The target was a prevent-host-death protein from Aureimonas, possibly a single domain of it: MFVPKGDEHLTLADCARAKRNCALLIKARGKVPILLEIWEDIKAFERQLMNNDNLDLEVEMALRGAA

The starting binder was an antibody Fv, with each chain numbered sequentially here: VH: QVQLQESGPGLVKPSETLSLTCTVSGGSIISSRYYWGWIRQPPGKGLEWIGSISFRGSTLYNPSLKSRVTISVDTSKNQFSLKMNSMTAADTAVYYCARDELKYVSGGGFLFVLALPYWGQGTLVTVSS VL: QSALTQPPSVSGAPGQRVAISCTGSSANIGPGNDFHWYQQLPRTAPKLLIYGNSNRPSGVPDRFSGSQSGTSASLVITGLQPEDEADYFCQSFSFLLLYRVFGTGTKVTVL

Folding the sequences together gives this model.
């Protein structure tokens, strides 16, 4: 059974490396639609990781305020 | 678990168009992490990738077949399809649909590990008068 | 389009070691491209055996191992079993051509 690595183990550093590799492919092959989709998917995942970090901070600040 | 099943005619006349459909079950075709591919294998011979498609409709084709191949997706039916024009005897083969795995690789960046862990059972297409 | 070159056949007795080569070229396979391997039993669809050069999916016995060197790869089967008799295909992704390339295939015969 194939069990791919889950997204929960990926970091912002992984996203930065993925963006660099995708950018190199876009430069080498041009703006091929499937590469642009991959580019946008990496950016969406990156935003999701950044938003989760911001939510954690907001929750912590709310808990301090209640105290 | 994801299952893929090819459907379509097993016999096509020379010069006519092959039309196949792959039905995806046990999972959604709508996913940014997967691409959906077609591969063929002439009897007793090797594997040849035909092309792949994202659920958004973006395609990538084998350059040697590109001029006569169209792959499409119908997300409402959880299906993707292959059309191949101008069929000849050389196109007689088992046609497989498969799920392309796109994977993040920690430490290595965004991947170019396009392995095919899930295949349909295949359907034989014979081109004959 | 070019294919990855594999020997047409290899053979071994039960319990022996066999190795299958998969040879690419720098014109098609750049450095850092991964190789994958598929096992195809008679009249069945290919099954993923090794991905990312050396990783085994769940359920694949550890007697199957893969490695990569430059633009080439190798699949090794140790402790050869009768059920290992099948066709084996390597596969890589052409960075330069942005498309998938398969090997020519190797039949493994268990004597």
């Amino acid at each position: 059974m194939f069990v791919p690595k889950g997204d929960e183990h990926l970091t912002l550093a992984d996203c930065a490396r993925a963006k660099r590799n995708c950018a190199l492919l876009i430069k080498a092959r041009g703006k091929v639609p499937i590469l642009l989709e991959i580019w946008e998917d990496i950016k969406a995942f990156e935003r999701q990781l950044m938003n989760n970090d911001n939510l954690d901070l907001e929750v912590e600040m709310a808990l301090r305020g209640a105290a | 678990q994801v299952q893929l099943q090819e459907s379509g005619p097993g016999l096509v006349k020379p010069s006519e168009t092959l039309s196949l459909t792959c039905t995806v079950s046990g999972g959604s075709i709508i996913s940014s992490r997967y691409y959906w591919g077609w591969i063929r294998q002439p009897p007793g011979k090797g594997l040849e990738w035909i092309g792949s498609i994202s659920f958004r409709g973006s395609t990538l084709y084998n350059p040697s077949l590109k001029s006569r191949v169209t792959i499409s997706v119908d997300t409402s039916k959880n299906q993707f399809s292959l059309k191949m024009n101008s069929m000849t005897a050389a196109d007689t083969a088992v046609y497989y649909c498969a799920r392309d795995e796109l994977k993040y690789v920690s430490g290595g960046g965004f991947l170019f590990v396009l392995a095919l862990p899930y295949w349909g059972q295949g359907t034989l297409v014979t081109v004959s008068s | 389009q070019s294919a990855l070159t594999q020997p047409p056949s290899v053979s071994g007795a039960p319990g022996q070691r066999v190795a299958i080569s998969c040879t690419g070229s720098s014109a098609n396979i750049g450095p850092g491209n991964d190789f994958h391997w598929y096992q195809q039993l008679p009249r069945t669809a290919p099954k993923l055996l090794i991905y990312g050069n050396s990783n085994r999916p769940s359920g694949v016995p550890d007697r199957f191992s893969g490695s990569q060197s430059g633009t080439s790869a190798s699949l090794v089967i140790t402790g050869l079993q009768p059920e290992d008799e099948a066709d084996y295909f390597c596969q890589s992704f052409s960075f330069l051509l942005l498309y998938r390339v398969f090997g020519t295939g190797t039949k493994v015969t268990v004597l």

The site was mostly helical. It offered hydrophobic side chains, including target L10, L25, I34, I38, I42 and F45, among polar ones such as D14, R17, N21, E37 and D41. All structures and binding outcomes described here were computed rather than measured. Each trial was compared with the best design up to that point, called the parent sequence.

In trial 1, the heavy-chain Y35V + light-chain L98V variant, the predicted hold on the target was about unchanged. Neither it nor the starting design could be placed reliably on the target, so the smaller side chains had no contacts to interpret. The parent sequence stayed.

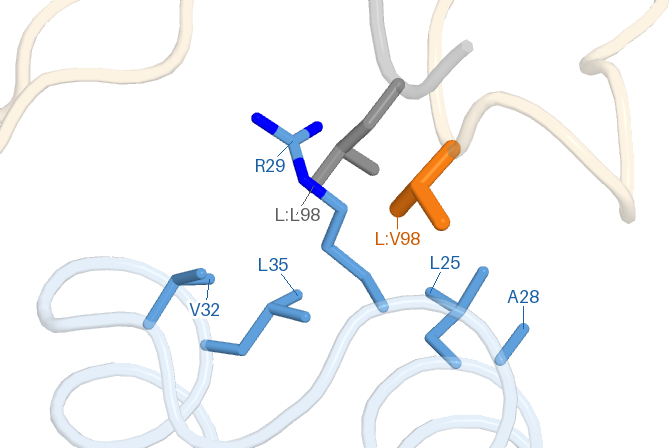
Light-chain L98V is shown near target R29 and V32, with the old side chain gray, the new one orange and target residues blue. Throughout, dashed lines are the polar contacts of just the one model drawn; the discussion ignores those that don't recur across predictions.

Trial 2 evaluated heavy-chain R56G + P117S, and the result was a tighter predicted binder than the parent sequence. A defined pose emerged, yet neither G56 in CDR-H2 nor S117 in CDR-H3 consistently touched the target. Contacts at these positions did not explain the gain, though adding glycine and removing proline may have let the loops settle differently. Both mutations were carried forward.

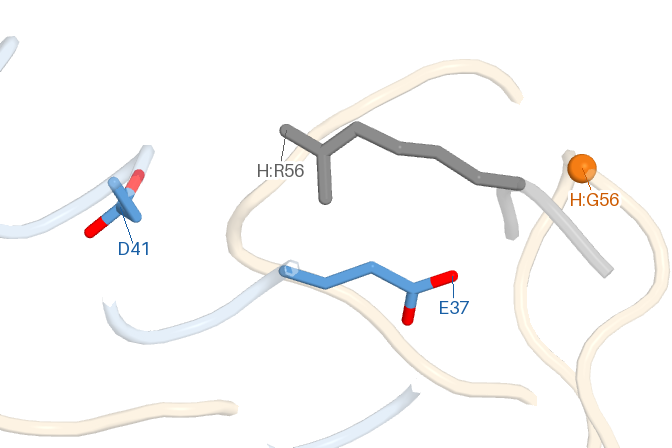
Heavy-chain R56G is shown with target E37 and D41.

Trial 3 changed the binder by heavy-chain L60N + light-chain N55H + L98Q, and predicted binding was impaired. Heavy-chain L60 had rested against target I34, and light-chain L98 against target R29 and V32, while light-chain N55 only grazed target E8. The variant had no reliable pose, perhaps because polar amides replaced the leucines covering a hydrophobic patch.

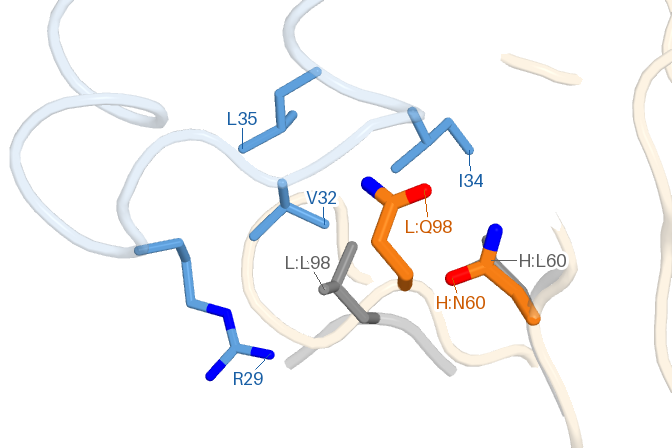
Light-chain L98Q and heavy-chain L60N are overlaid on the earlier pose beside target R29, V32 and I34.

When introduced in trial 4, heavy-chain R33K + L102M + F110V greatly impaired modelled binding. Heavy-chain R33 had formed a salt bridge with target D41, L102 had contacted target I38 and D41, and F110 had lain against target N21 and L25. Preserving charge and hydrophobicity did not preserve a dependable pose, which suggested that side-chain shape mattered somewhere among the three.

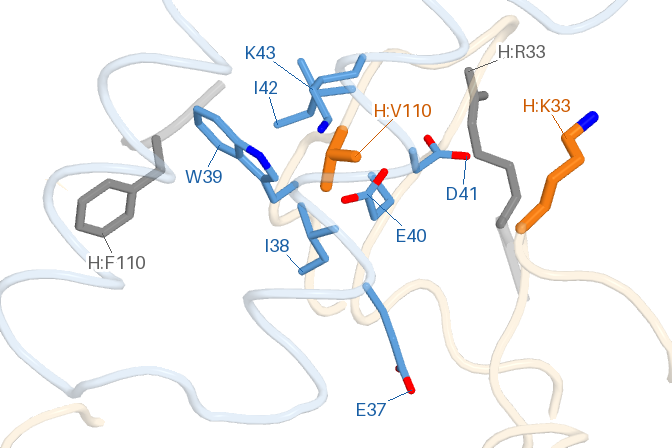
Heavy-chain F110V and R33K are overlaid on the earlier pose, with target I38, D41 and I42.

In trial 5, there was reason to expect that heavy-chain Y35P + L114I made binding weaker. Y35 had touched target I34 and hydrogen-bonded to target E37, whereas L114 only brushed I34. Proline cannot supply that bond and restricts the backbone, either of which might explain why the pose became uncertain.

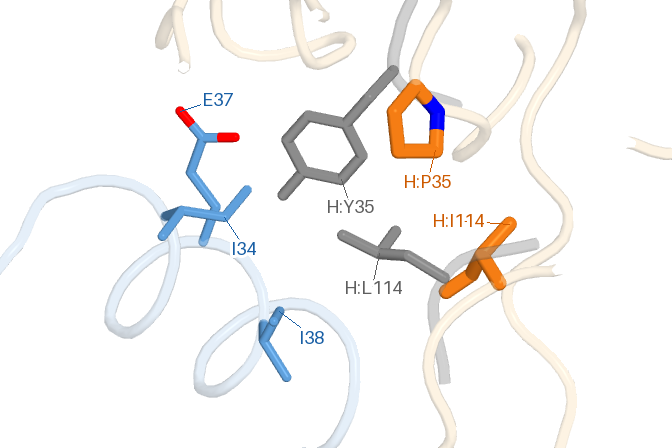
Heavy-chain Y35P and L114I are shown with target I34, E37 and I38.

When heavy-chain Y35R + F110R was applied in trial 6, predicted binding went up. R35 in CDR-H1 still lay against target I34 but now formed a salt bridge with target E37. Arginine plausibly suited this spot because it combines a hydrocarbon stem with a positive tip. R110 retained its backbone hydrogen bond to target N21 while losing contact with target L25, and heavy-chain G109 gained a backbone bond to N21. Heavy-chain S58 and L60 lost their respective contacts with target E37 and I34. Both mutations were kept, though their contributions could not be separated.

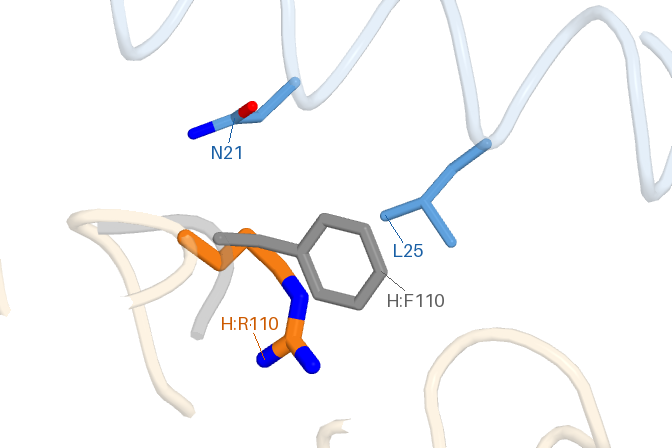
Heavy-chain F110R is shown with target N21 and L25.

In trial 7, the heavy-chain R35S + S106N + light-chain L98N variant, the computed hold was far weaker, and no clear pose remained. Serine removed the charge that had paired with target E37, and asparagine replaced the leucine lying against target R29. These seemed likelier causes than the change at S106, which had only skimmed target L10.

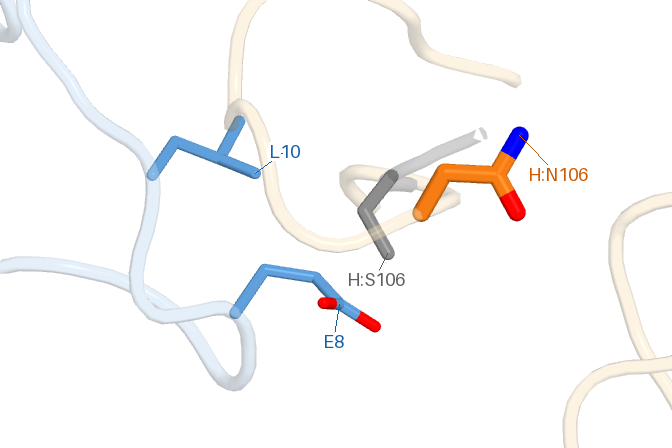
Heavy-chain S106N is overlaid on the earlier pose near target E8 and L10.

Trial 8 evaluated heavy-chain L111Y + F112Y, giving a much looser predicted binder that could not be reliably positioned. L111 had contacted target D14, R17 and A18, while F112 had nestled among target C22, L25, I38 and I42. The larger ring at 111 may have crowded the helix, or the hydroxyl at 112 may have been buried without a partner.

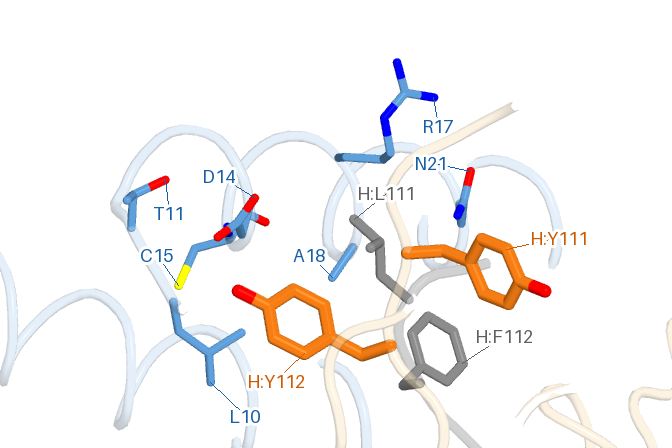
Heavy-chain F112Y and L111Y are shown with target D14, R17, A18 and N21.

Trial 9 changed the binder by heavy-chain Y34L + V105L + L111G, and predicted binding was enhanced. Position 34 made no persistent contact before or after. G111 gave up most of leucine's packing, but new backbone hydrogen bonds ran from heavy-chain L105 to target R17 and from heavy-chain G107 to target D14 and R17. Heavy-chain L60 also regained target I34. Removing bulk may have let the CDR-H3 backbone approach the helix, although no mutation was tested alone. All three entered the parent sequence.

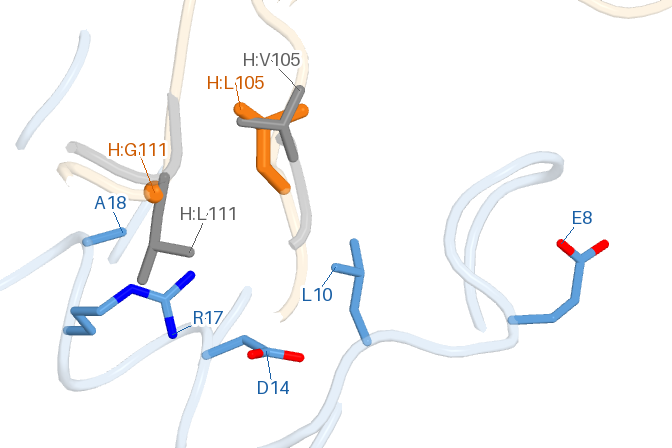
Heavy-chain L111G and V105L are shown with target L10, D14, R17 and A18.

When introduced in trial 10, heavy-chain Y104S + S106W severely impaired predicted binding and left the pose unresolved. Y104 had fitted against target L10, A18, I42 and F45 while hydrogen-bonding to D41 and the I42 backbone. Serine was probably too short to do either job, and tryptophan added bulk where S106 had made only glancing contact.

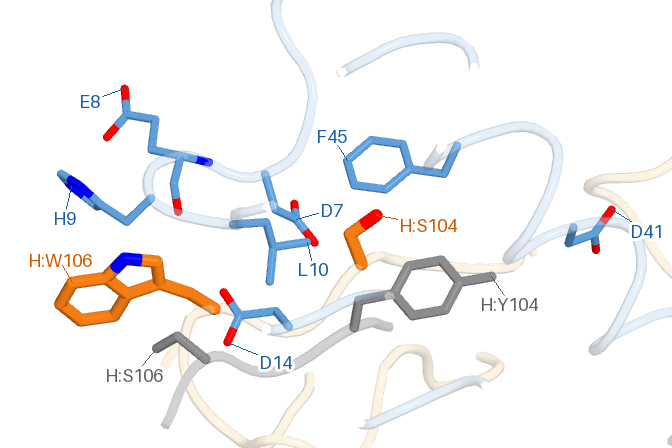
Heavy-chain Y104S and S106W are shown with target L10, D14, D41 and F45.

In trial 11, heavy-chain Y104S + R110I + light-chain L98P was expected to make binding much weaker. No trustworthy pose emerged. The tyrosine ring was again missing, and proline replaced a CDR-L3 leucine that had covered target R29, V32 and I34. R110 had bonded to target N21 through its backbone, which isoleucine could in principle also do, so its part was unclear.

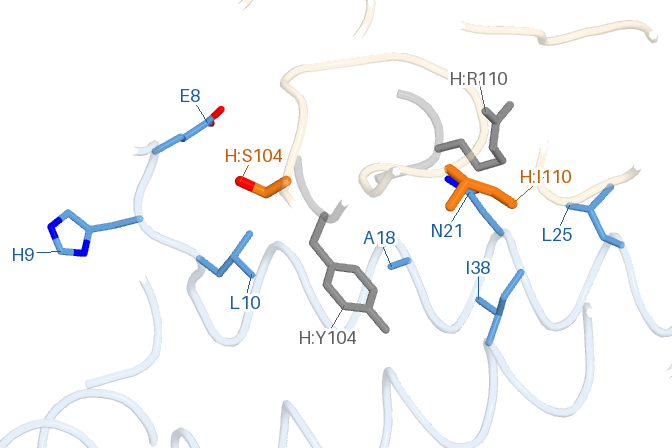
Heavy-chain Y104S and R110I are shown with target L10, A18, N21 and L25.

With heavy-chain G108S + R110Y applied in trial 12, predicted binding stayed roughly flat. S108 gained a backbone hydrogen bond to target R17, and Y110 reached target L25 while still holding N21. However, heavy-chain G107 lost its bonds to target D14 and R17, and heavy-chain G109 lost its bond to target N21. Gains and losses apparently cancelled, and the parent sequence was retained.

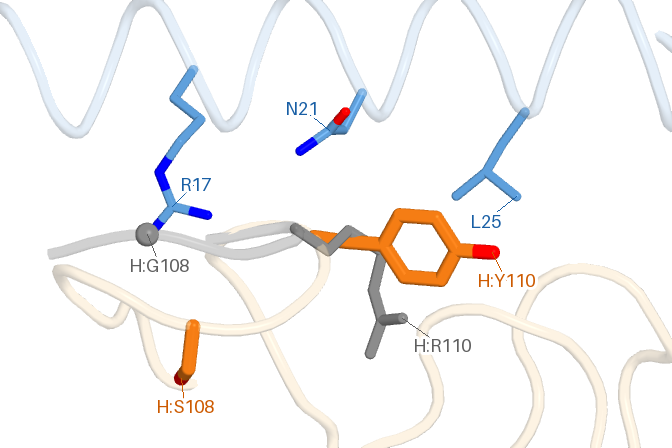
Heavy-chain R110Y and G108S are shown with target R17, N21 and L25.

In trial 13, the heavy-chain R35H + Y104D + R110F variant, the predicted hold was far weaker, with no settled pose. Histidine, shorter and mostly neutral, was a doubtful substitute in the salt bridge to target E37. Aspartate put a negative charge where tyrosine had met hydrophobic residues and acidic target D41. F110 had been accommodated earlier, making it a less likely cause.

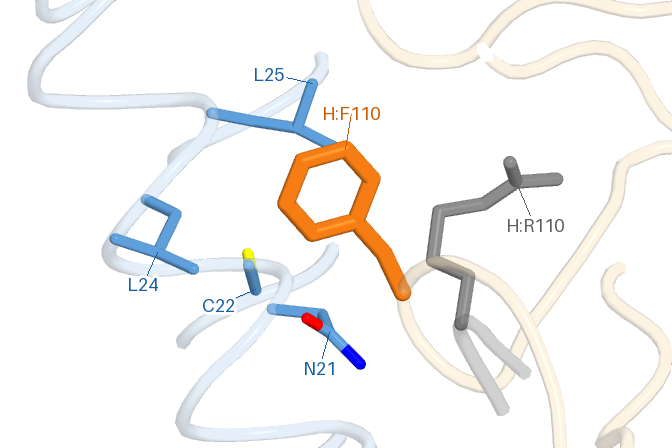
Heavy-chain R110F is overlaid on the earlier pose beside target N21 and L25.

Trial 14 evaluated heavy-chain Y104H + L105W, and the modelled binder was far looser than the parent sequence. H104 kept target L10 and the hydrogen bond to D41 but lost A18, I42 and F45. W105 preserved the backbone bond to target R17, and packing elsewhere shifted around target V32, I34 and L35. The poorer fit at 104 seemed the likeliest explanation, although a cost from tryptophan could not be excluded.

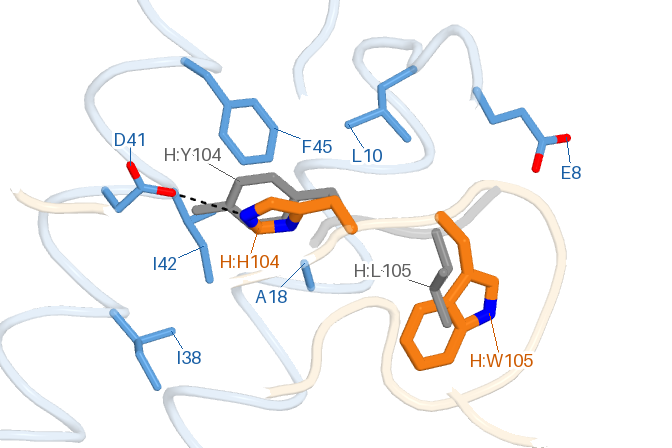
Heavy-chain Y104H and L105W are shown with target L10, A18, D41, I42 and F45.

Trial 15 changed the binder by heavy-chain R35G + S106Y, and a large predicted impairment followed. The binder adopted a different pose, in which Y106 lay against target D7 and L10 and G35 had no lasting contact. The new aromatic packing apparently could not make up for losing arginine's interactions with target I34 and E37.

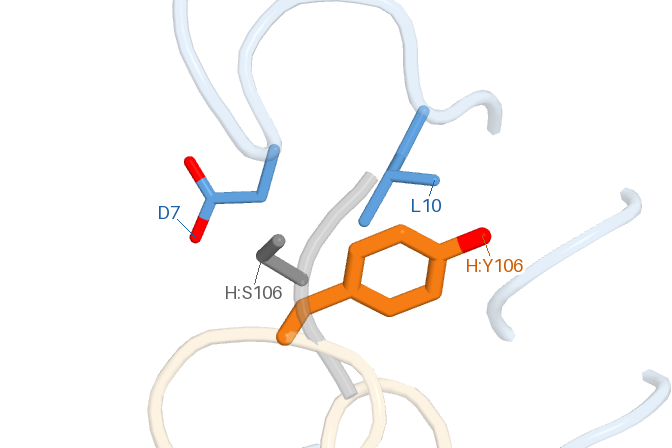
Heavy-chain S106Y is shown near target D7 and L10, with the old binder overlaid on the new pose.

When introduced in trial 16, heavy-chain L102H + G107Y impaired computed binding. H102 still contacted target I38 and D41, but Y107 lost glycine's backbone bonds to target D14 and R17. Heavy-chain G109 also lost its bond to R17, and light-chain L98 slipped off target I34, while light-chain F95 gained target L35. A bulky residue at 107 may have disturbed a turn that glycine made easily.

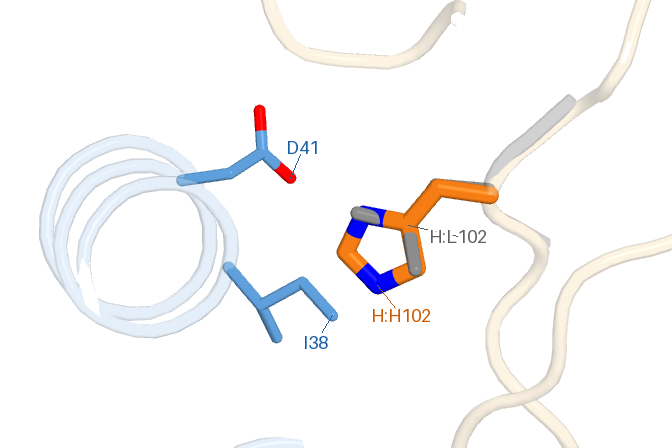
Heavy-chain L102H is shown with target I38 and D41.

In trial 17, heavy-chain L60E + G108S + L114I was expected to make binding neither appreciably stronger nor weaker. E60 still leaned on target I34, presumably through its methylene groups, and I114 met I34 more fully than leucine had. S108 again formed a backbone bond to target R17, and light-chain L96 gained target L25. These added contacts brought no clear predicted benefit, and the mutations were not kept.

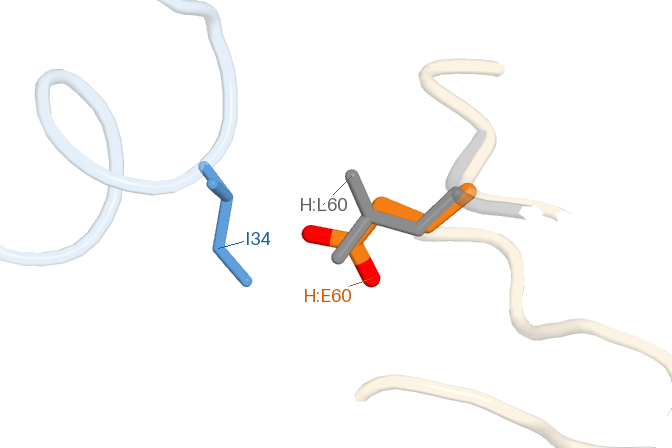
Heavy-chain L60E is shown with target I34.

The best design overall came from trial 9 and was predicted to bind far better than the start, with a well-defined interface. It carried heavy-chain Y34L + Y35R + R56G + V105L + F110R + L111G + P117S and an unchanged light chain: VH: QVQLQESGPGLVKPSETLSLTCTVSGGSIISSRLRWGWIRQPPGKGLEWIGSISFGGSTLYNPSLKSRVTISVDTSKNQFSLKMNSMTAADTAVYYCARDELKYLSGGGRGFVLALSYWGQGTLVTVSS VL: QSALTQPPSVSGAPGQRVAISCTGSSANIGPGNDFHWYQQLPRTAPKLLIYGNSNRPSGVPDRFSGSQSGTSASLVITGLQPEDEADYFCQSFSFLLLYRVFGTGTKVTVL

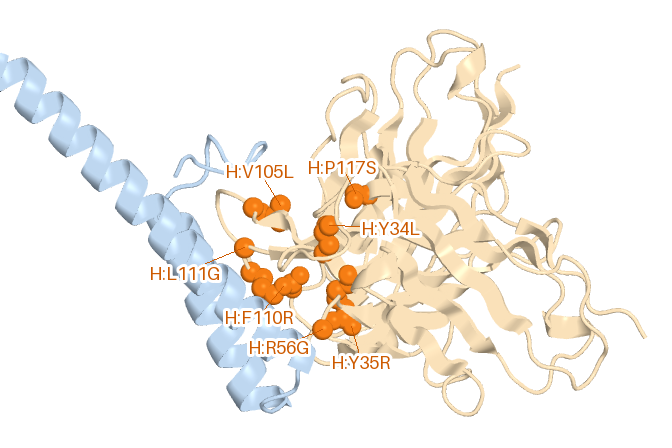
The final complex is shown with the target pale blue, the binder pale orange and side chains differing from the start as orange spheres.

Taken together, the predictions favored a CDR-H3 with two aromatic anchors. Heavy-chain Y104 combined packing around target L10, I42 and F45 with hydrogen bonding to D41, and heavy-chain F112 supplied a nonpolar ring against target A18, C22, L25 and I38. Between them, they favored a glycine-rich stretch whose backbone bonded to target D14, R17 and N21. The acidic target residues were matched by arginines, with heavy-chain R33 facing D7 and D41 and heavy-chain R35 facing E37. Hydrophobic heavy-chain L102 and light-chain F95 and L98 extended the packing.

Heavy-chain positions 60, 108, 110 and 114 tolerated some substitution. The predictions disfavored variants that replaced heavy-chain Y104, removed the charge at heavy-chain 35, put large rings at heavy-chain 106, 107 or 111, added a hydroxyl to heavy-chain F112, or gave light-chain 98 a polar residue or proline. Because mutations always came in groups, each of these preferences remained an inference.